The target is the PpiC domain of the foldase protein PrsA 2 from Bacillus anthracis.

Target sequence: KPEIKASHILVSDENEAKEIKKKLDTGASFEELAKQESQDLLSKEKGGDLGYFHSGAMTPEFETAAYKLKIGQISDPVQSPNGYHIIKLTG

Starting minibinder sequence: GNMGPSERPQEEKLKEITKLIKKIFKKKGGKMSRKEVRKLMQKFMPPVLDEVLDRLTDRVMAALAAQ

Structure prediction before any mutation:
């Protein structure tokens, strides 16, 4: 699989993830919501940016969802052992 | 390094995280268990796969022991 670049917003509660997705669908900034809401301490300060990664680096649940996205597309909430992710494919 | 292909994109993040954890380690008087470090790694590197995170945690533990 090719290397991809993605961003995410991580929260512990599914309803919180659904509310974040709703805000994004109505035009809120992904990067600002990541800074405000994400529990991923490192990427939140970078607007949710995880940089590029190869298959095998992330949890299966995260990778499966990320590889299905088109550039610029934002996922519905994705459950993983870390909690709930809203994922944006950026490269 | 000797990291496998799945770990190479995480090398720059590991450097940044190691610096952050070293600061926390010093504030705690050099008293952090592997379990405590692993918990911080989880907070700094989701959604990294557990097996990768464990290997990276061992690298951080070695770095802490060297200072």
């Amino acid at each position: 699989k090719p290397e991809i670049k993605a961003s995410h917003i991580l929260v512990s509660d599914e309803n919180e993830a659904k509310e974040i997705k709703k805000k994004l669908d109505t035009g809120a900034s992904f990067e600002e919501l990541a800074k405000q809401e994400s529990q991923d301490l490192l990427s939140k300060e970078k607007g949710g940016d995880l940089g590029y990664f190869h298959s095998g680096a992330m949890t299966p649940e995260f990778e499966t969802a990320a590889y299905k996205l088109k550039i610029g597309q934002i996922s519905d909430p994705v459950q993983s052992p870390n909690g709930y992710h809203i994922i944006k494919l950026t490269g | 390094g000797n990291m496998g292909p799945s770990e190479r994109p995480q090398e720059e993040k590991l450097k940044e995280i190691t610096k952050l954890i070293k600061k926390i380690f010093k504030k705690k008087g050099g008293k952090m268990s592997r379990k405590e470090v692993r918990k911080l790694m989880q907070k700094f590197m989701p959604p990294v796969l557990d097996e990768v995170l464990d290997r990276l945690t061992d690298r951080v533990m070695a770095a802490l022991a060297a200072q």

All the structures and binding effects described here are computed predictions, not measurements.

What does Ser6Ala/Pro9Ala do to the strength of the starting complex?

Prediction: It strengthens it greatly. Both positions lie in the binder's first helix. Ser6 only grazes target Ala57, whereas Ala6 nestles against target Glu3, Tyr52, Phe53 and His54, and its backbone hydrogen-bonds to Glu3. Pro9 rests on target Phe53 and His54, while its replacement just brushes Gly51 and Tyr52.

Alanine suits a helix better than either serine or proline, so the pair may help this stretch settle against the target's aromatic patch. With both edits made together, their shares of the gain are unclear. This variant becomes the current lead.

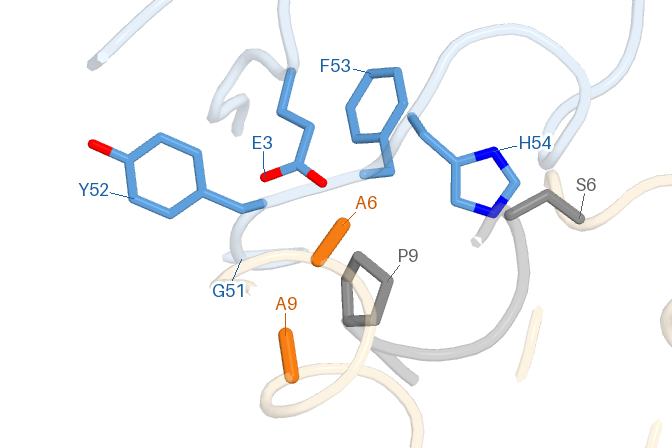
Ser6Ala/Pro9Ala near target Glu3, Tyr52, Phe53 and His54, with the old binder laid onto the new pose, old side chains in gray, new ones in orange and target residues in blue. Each close-up shows one of several predicted models, with close polar atoms joined by dashes; the text counts only contacts that most of the models share.

Does Glu36Gln hurt or help binding to the target?

Prediction: Neither. Position 36 is in the binder's second helix, and neither glutamate nor glutamine keeps up any contact with the target from there. Removing a charge away from the interface seems to matter little, and the current lead keeps Glu36.

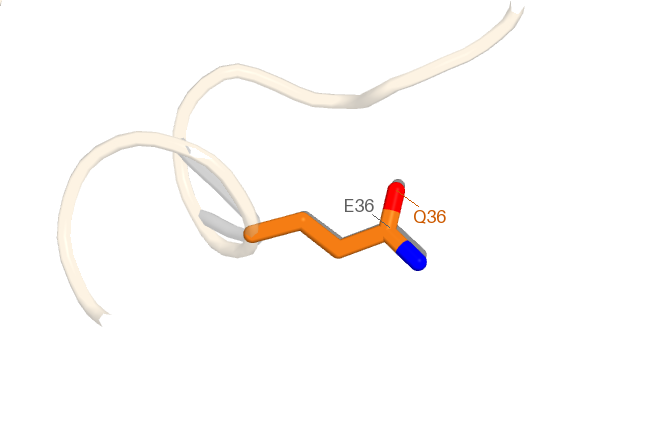
Glu36Gln on the binder, with no target residue near enough to be drawn.

Does binding stay intact with Ala6Ser?

Prediction: No, it weakens. Serine keeps the backbone hydrogen bond to target Glu3 and adds another hydrogen bond to that residue, while binder Pro5 also comes to lie against it. Serine still meets target Tyr52 and Phe53, but the contact with His54 is gone.

An extra hydrogen bond need not be a net gain, since a hydroxyl has to give up water to enter an interface. That cost, or serine's weaker preference for helices, may be at work here. Ala6 stays.

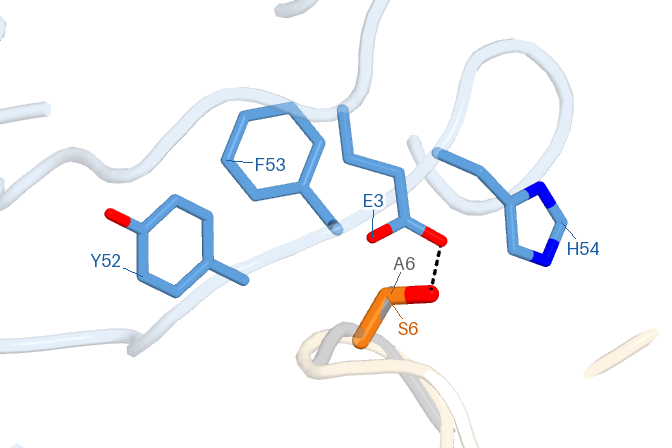
Ala6Ser beside target Glu3, Tyr52, Phe53 and His54.

Which binds the target more strongly, the Val52Gln variant or the current lead?

Prediction: The current lead does. Binder position 52, in the third helix, makes only glancing contact with target Gly56 and Ala57 whichever residue it holds, so the contacts do not explain the loss. A compact, nonpolar side chain may simply sit better at this edge than a longer, polar one. Val52 is retained.

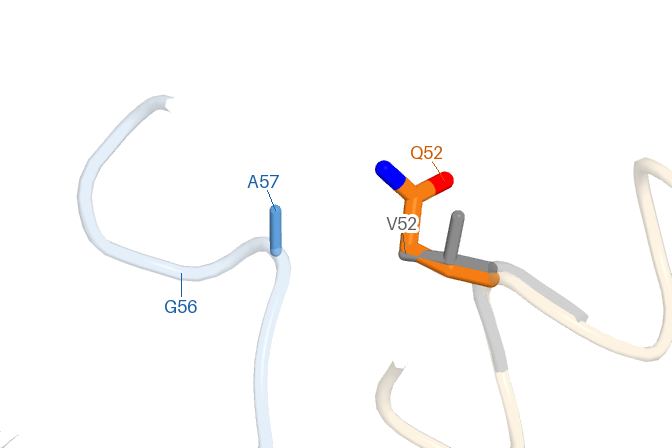
Val52Gln next to target Gly56 and Ala57.

What's the likely effect of Leu49Asn?

Prediction: Likely a slight gain in binding. Position 49 sits in the loop between the binder's second and third helices. Leucine leans on target Met58 and makes a backbone-to-backbone hydrogen bond with Ala57. Asparagine preserves both, adds packing against Ala57, and hydrogen-bonds to the backbone of target Gly56 and Met58.

The target loop offers polar backbone groups that an amide can pair with and a hydrocarbon side chain cannot, which probably accounts for the small advantage. Asn49 joins the current lead.

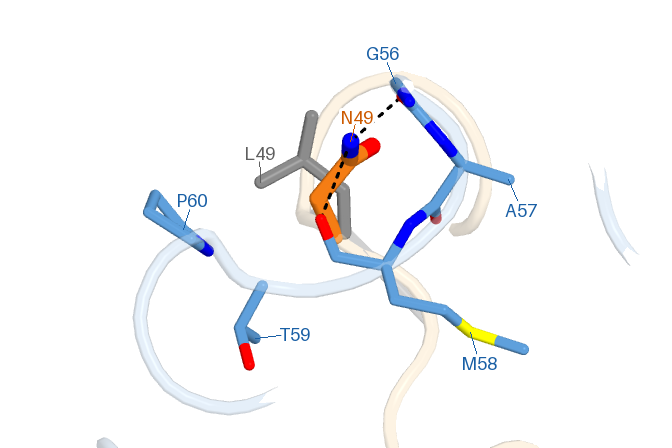
Leu49Asn alongside the target stretch from Gly56 to Pro60.

Would the binder bind better or worse after Glu16Lys/Asn49Thr?

Prediction: Worse, apparently. In the binder's first helix, Glu16 forms a salt bridge with target Lys46. Lysine still lies against target Leu42, but puts a positive charge next to that of Lys46. In the loop, threonine keeps the backbone bond to target Ala57 and the packing with Met58, yet loses the hydrogen bonds to Gly56 and Met58.

Either edit could be responsible, and a new contact between binder Phe44 and target Leu42 evidently does not compensate. Neither edit is kept.

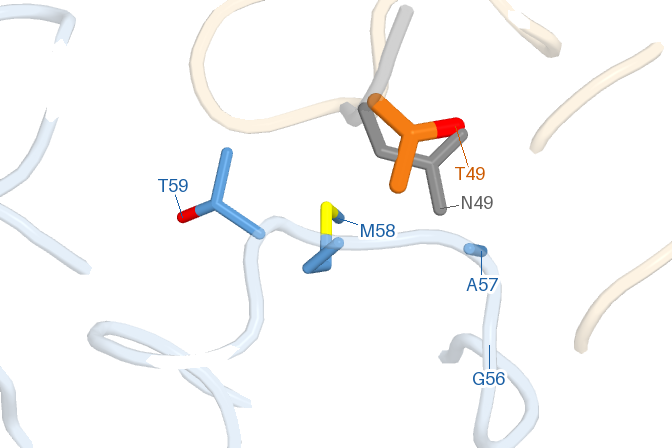
The Asn49Thr edit with target Gly56, Ala57, Met58 and Thr59.

What does Gly4Ser/Lys13Arg do to the strength of the complex?

Prediction: Nothing notable. Near the binder's N-terminus, Gly4 has no lasting target contact, while serine hydrogen-bonds to target Glu3. In the first helix, Lys13 rests on target Leu42, whereas arginine only skims Asp40, Leu50 and Met58.

Other contacts shift too. Binder Ala9 settles on target Gly51, and binder Leu20 and Phe44 meet target Leu42. Meanwhile binder Ala6 loses target His54, and binder Lys43 loses its backbone hydrogen bond with target Leu41. The gains and losses may roughly cancel, and the current lead is unchanged.

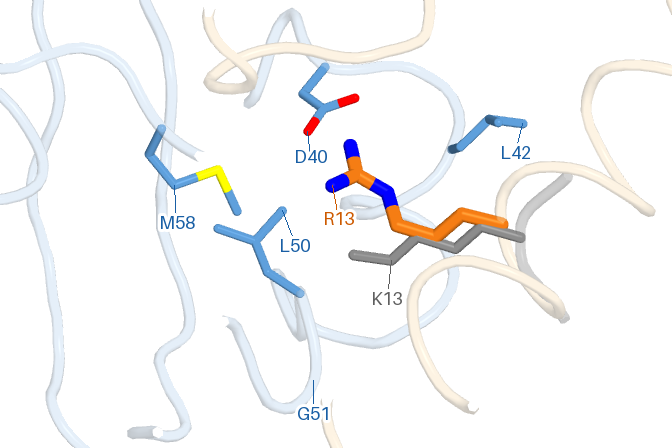
The Lys13Arg edit among target Asp40, Leu42, Leu50, Gly51 and Met58.

Does Ala6Tyr/Ala9Val help or hurt the binder's hold on the target?

Prediction: It hurts, by a wide margin. Tyr6 keeps target Phe53 and reaches Ala57 and Met58, but gives up alanine's contacts with Glu3, Tyr52 and His54, including the backbone hydrogen bond. Val9 presses on target Tyr52, which Ala9 only brushes. Binder Pro5 moves from target Tyr52 to His54, binder Gln10 gains hydrogen bonds to the backbone of target Leu50 and Tyr52, and binder Lys43 loses its bond to target Leu41.

This rearrangement suggests that the added bulk pushes the first helix out of its close fit. Both alanines stay.

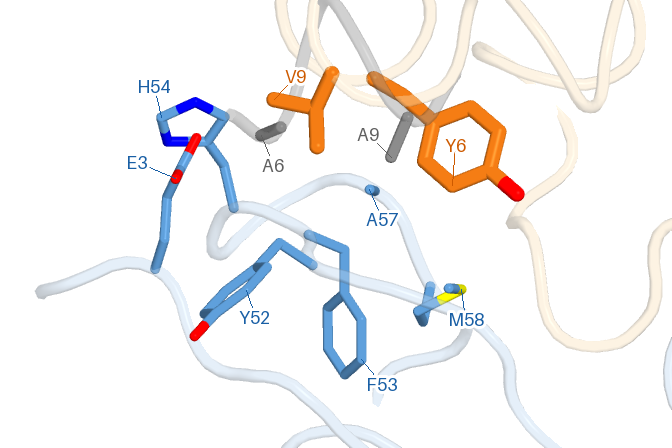
Ala6Tyr/Ala9Val, with the old binder laid onto the new pose, near target Glu3, Tyr52, Phe53, His54, Ala57 and Met58.

Does binding come through Pro5Tyr/Asn49Leu intact?

Prediction: No, it weakens sharply. At the start of the first helix, tyrosine lies against target Tyr52, as proline does. Leucine at binder position 49 forfeits the hydrogen bonds to target Gly56 and Met58. Binder Ala6 also loses target Tyr52, and binder Val52 loses its packing against target Ala57, although binder Asn2 and Met3 pick up target Glu3 and binder Phe44 picks up target Leu42.

Leucine and asparagine differ only slightly when compared alone, so the size of this loss points to Pro5Tyr or to the combination. Both edits are dropped.

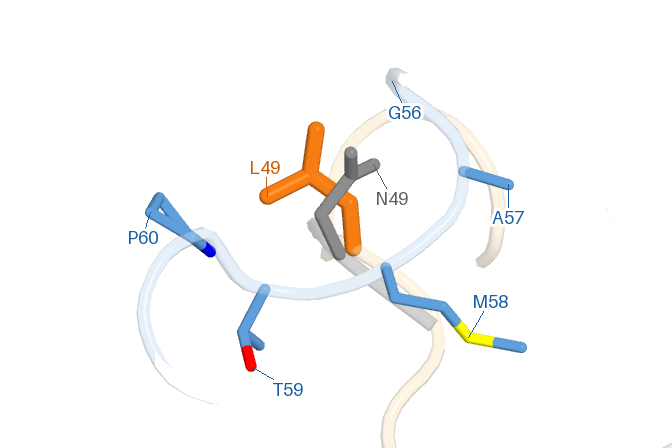
The Asn49Leu edit beside target residues Gly56 through Pro60.

How does Glu16Trp/Pro46Lys rank against the current lead?

Prediction: The current lead binds more strongly. Tryptophan maintains contact with target Leu42 but cannot form glutamate's salt bridge to target Lys46. In the binder's loop, Pro46 fits against target Leu10, Asp40 and Asn82, and the lysine replacing it keeps only Leu10 and Asn82. Binder Ile17 also parts from target Leu42, and binder Lys43 loses its backbone bond to target Leu41.

The missing charge pair and a floppier loop are both plausible causes, which this variant cannot separate. The binder keeps Glu16 and Pro46.

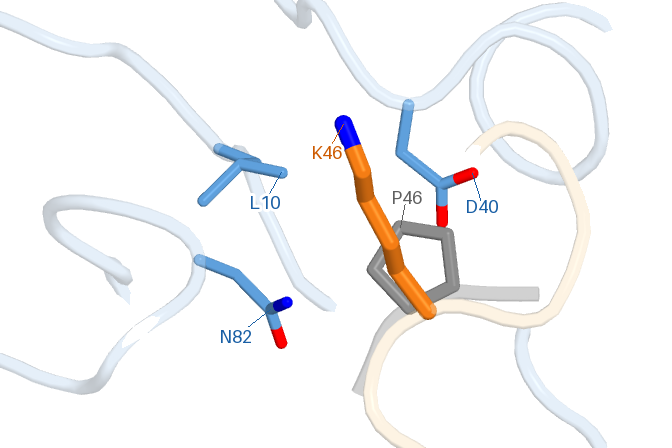
The Pro46Lys edit near target Leu10, Asp40 and Asn82.

What effect is Ala6Gly likely to have?

Prediction: Likely no real change. Glycine retains the backbone hydrogen bond to target Glu3 but loses alanine's packing against Glu3, Tyr52, Phe53 and His54, while binder Pro5 gains contact with Glu3.

The methyl group's contacts therefore seem dispensable. Taken with the serine and tyrosine variants, this suggests that position 6 mainly needs to be small and free of a polar side chain. With no advantage for glycine, Ala6 remains.

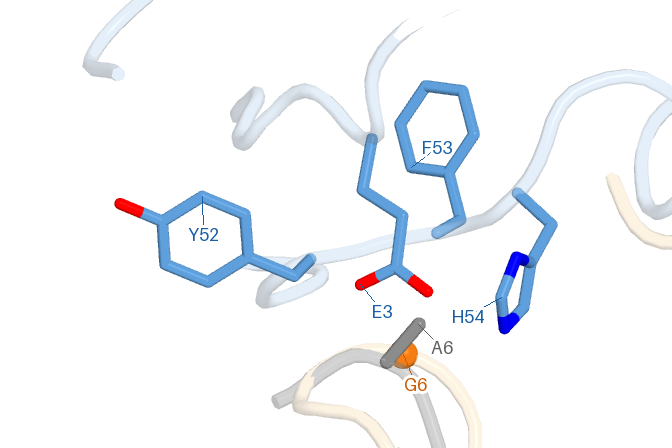
Ala6Gly facing target Glu3, Tyr52, Phe53 and His54.

Would binding be better or worse after Ala6Ser/Asn49Gly?

Prediction: Worse, it seems. Ser6 again gains a hydrogen bond to target Glu3 and loses touch with His54. Gly49 holds only the backbone bond to target Ala57, without asparagine's other hydrogen bonds or its packing. Binder Val48 comes away from target Met58, binder Lys43 loses its bond to target Leu41, and binder Phe44 shifts from target Leu41 to Leu42.

Ala6Ser is already unfavorable alone, so the part glycine plays is uncertain. The current lead stands.

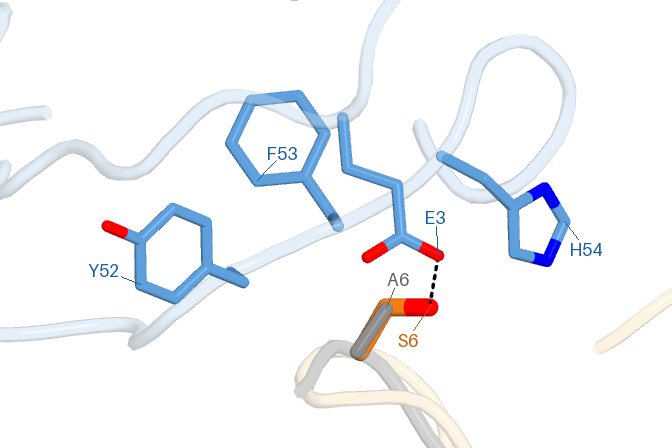
The Ala6Ser edit of this pair, with target Glu3, Tyr52, Phe53 and His54.

What does Val48His do to the strength of the complex?

Prediction: Nothing of note. From the binder's loop, either side chain rests on target Met58, and the loss of contact between binder Pro46 and target Asp40 has no evident cost. The position appears to have room for a larger, more polar residue without benefiting from it. Val48 stays.

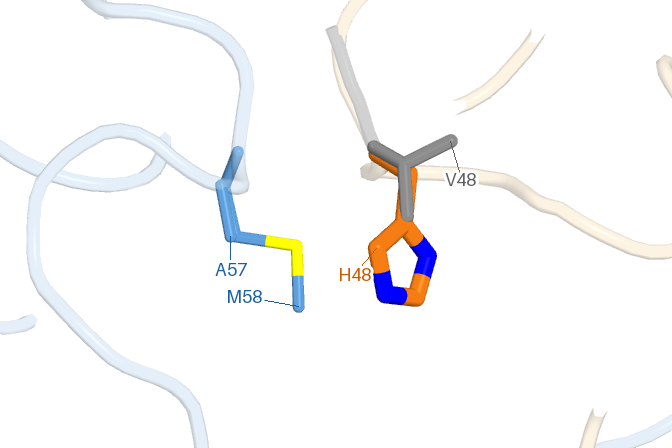
Val48His next to target Ala57 and Met58.

Does Lys13Arg/Ile17Ala hurt or help binding?

Prediction: It helps. Lys13 and Ile17, both in the binder's first helix, lie against target Leu42. After the edits, Arg13 lightly touches target Asp40, Leu42, Leu50 and Met58, and Ala17 only just reaches Leu42. Binder Leu20 and Phe44 now pack against that leucine instead. Binder Ala9 settles on target Gly51, while binder Lys43 loses its backbone bond to target Leu41.

Lys13Arg brings no gain when paired with Gly4Ser, which suggests that the smaller residue at position 17 matters, alone or together with arginine. Perhaps it eases crowding around target Leu42. Much the same new contacts appear in that earlier variant, however, so they do not explain the gain by themselves. Both edits are carried forward.

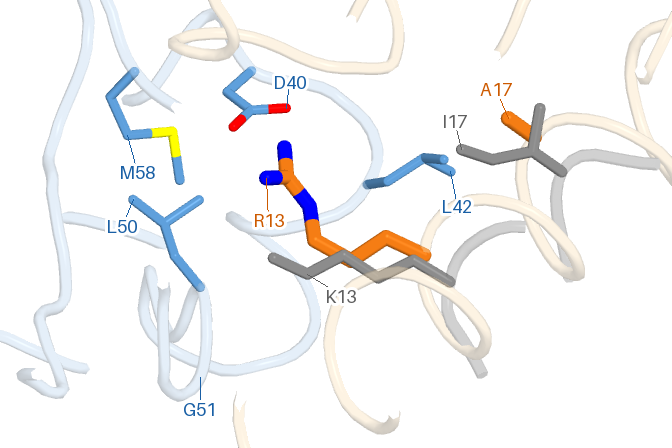
Lys13Arg/Ile17Ala among target Asp40, Leu42, Leu50, Gly51 and Met58.

The best design of the series carries Ser6Ala/Pro9Ala/Lys13Arg/Ile17Ala/Leu49Asn. It is predicted to bind far better than the starting design, and its interface is modelled with confidence.

Final sequence: GNMGPAERAQEERLKEATKLIKKIFKKKGGKMSRKEVRKLMQKFMPPVNDEVLDRLTDRVMAALAAQ

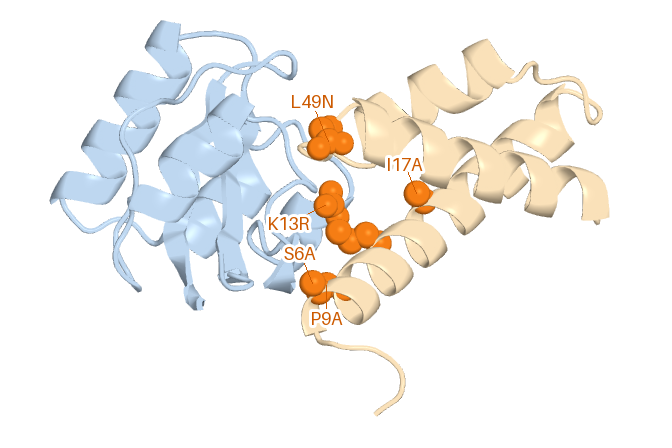
The whole final complex, with the target in pale blue, the binder in pale orange and the side chains that differ from the start as orange spheres.

Against this target, the predictions favor a first helix that can lie close to target Glu3 and the stretch from Gly51 to His54. On the binder, that means Pro5, alanine or glycine at position 6, and alanine at 9. Farther along, they favor an acidic residue at 16 opposite target Lys46, and Arg13 paired with a small Ala17, with the binder's nonpolar Leu20 and Phe44 covering target Leu42.

In the binder's loop, Pro46 rests against target Leu10, Asp40 and Asn82. Binder Pro47, which no variant tests, sits among target Leu50, Met58, Phe62 and His85 and hydrogen-bonds to the backbone of Thr59. Asparagine is slightly preferred over leucine at binder position 49, where it can bond to the target's backbone, while position 48 tolerates histidine and position 36 glutamine.

The predictions argue against serine at binder position 6 and glutamine at 52. On the less direct evidence of paired edits, they also discourage added bulk at 5, 6 and 9, giving up the negative charge at 16, lysine in place of Pro46, and threonine or glycine at 49.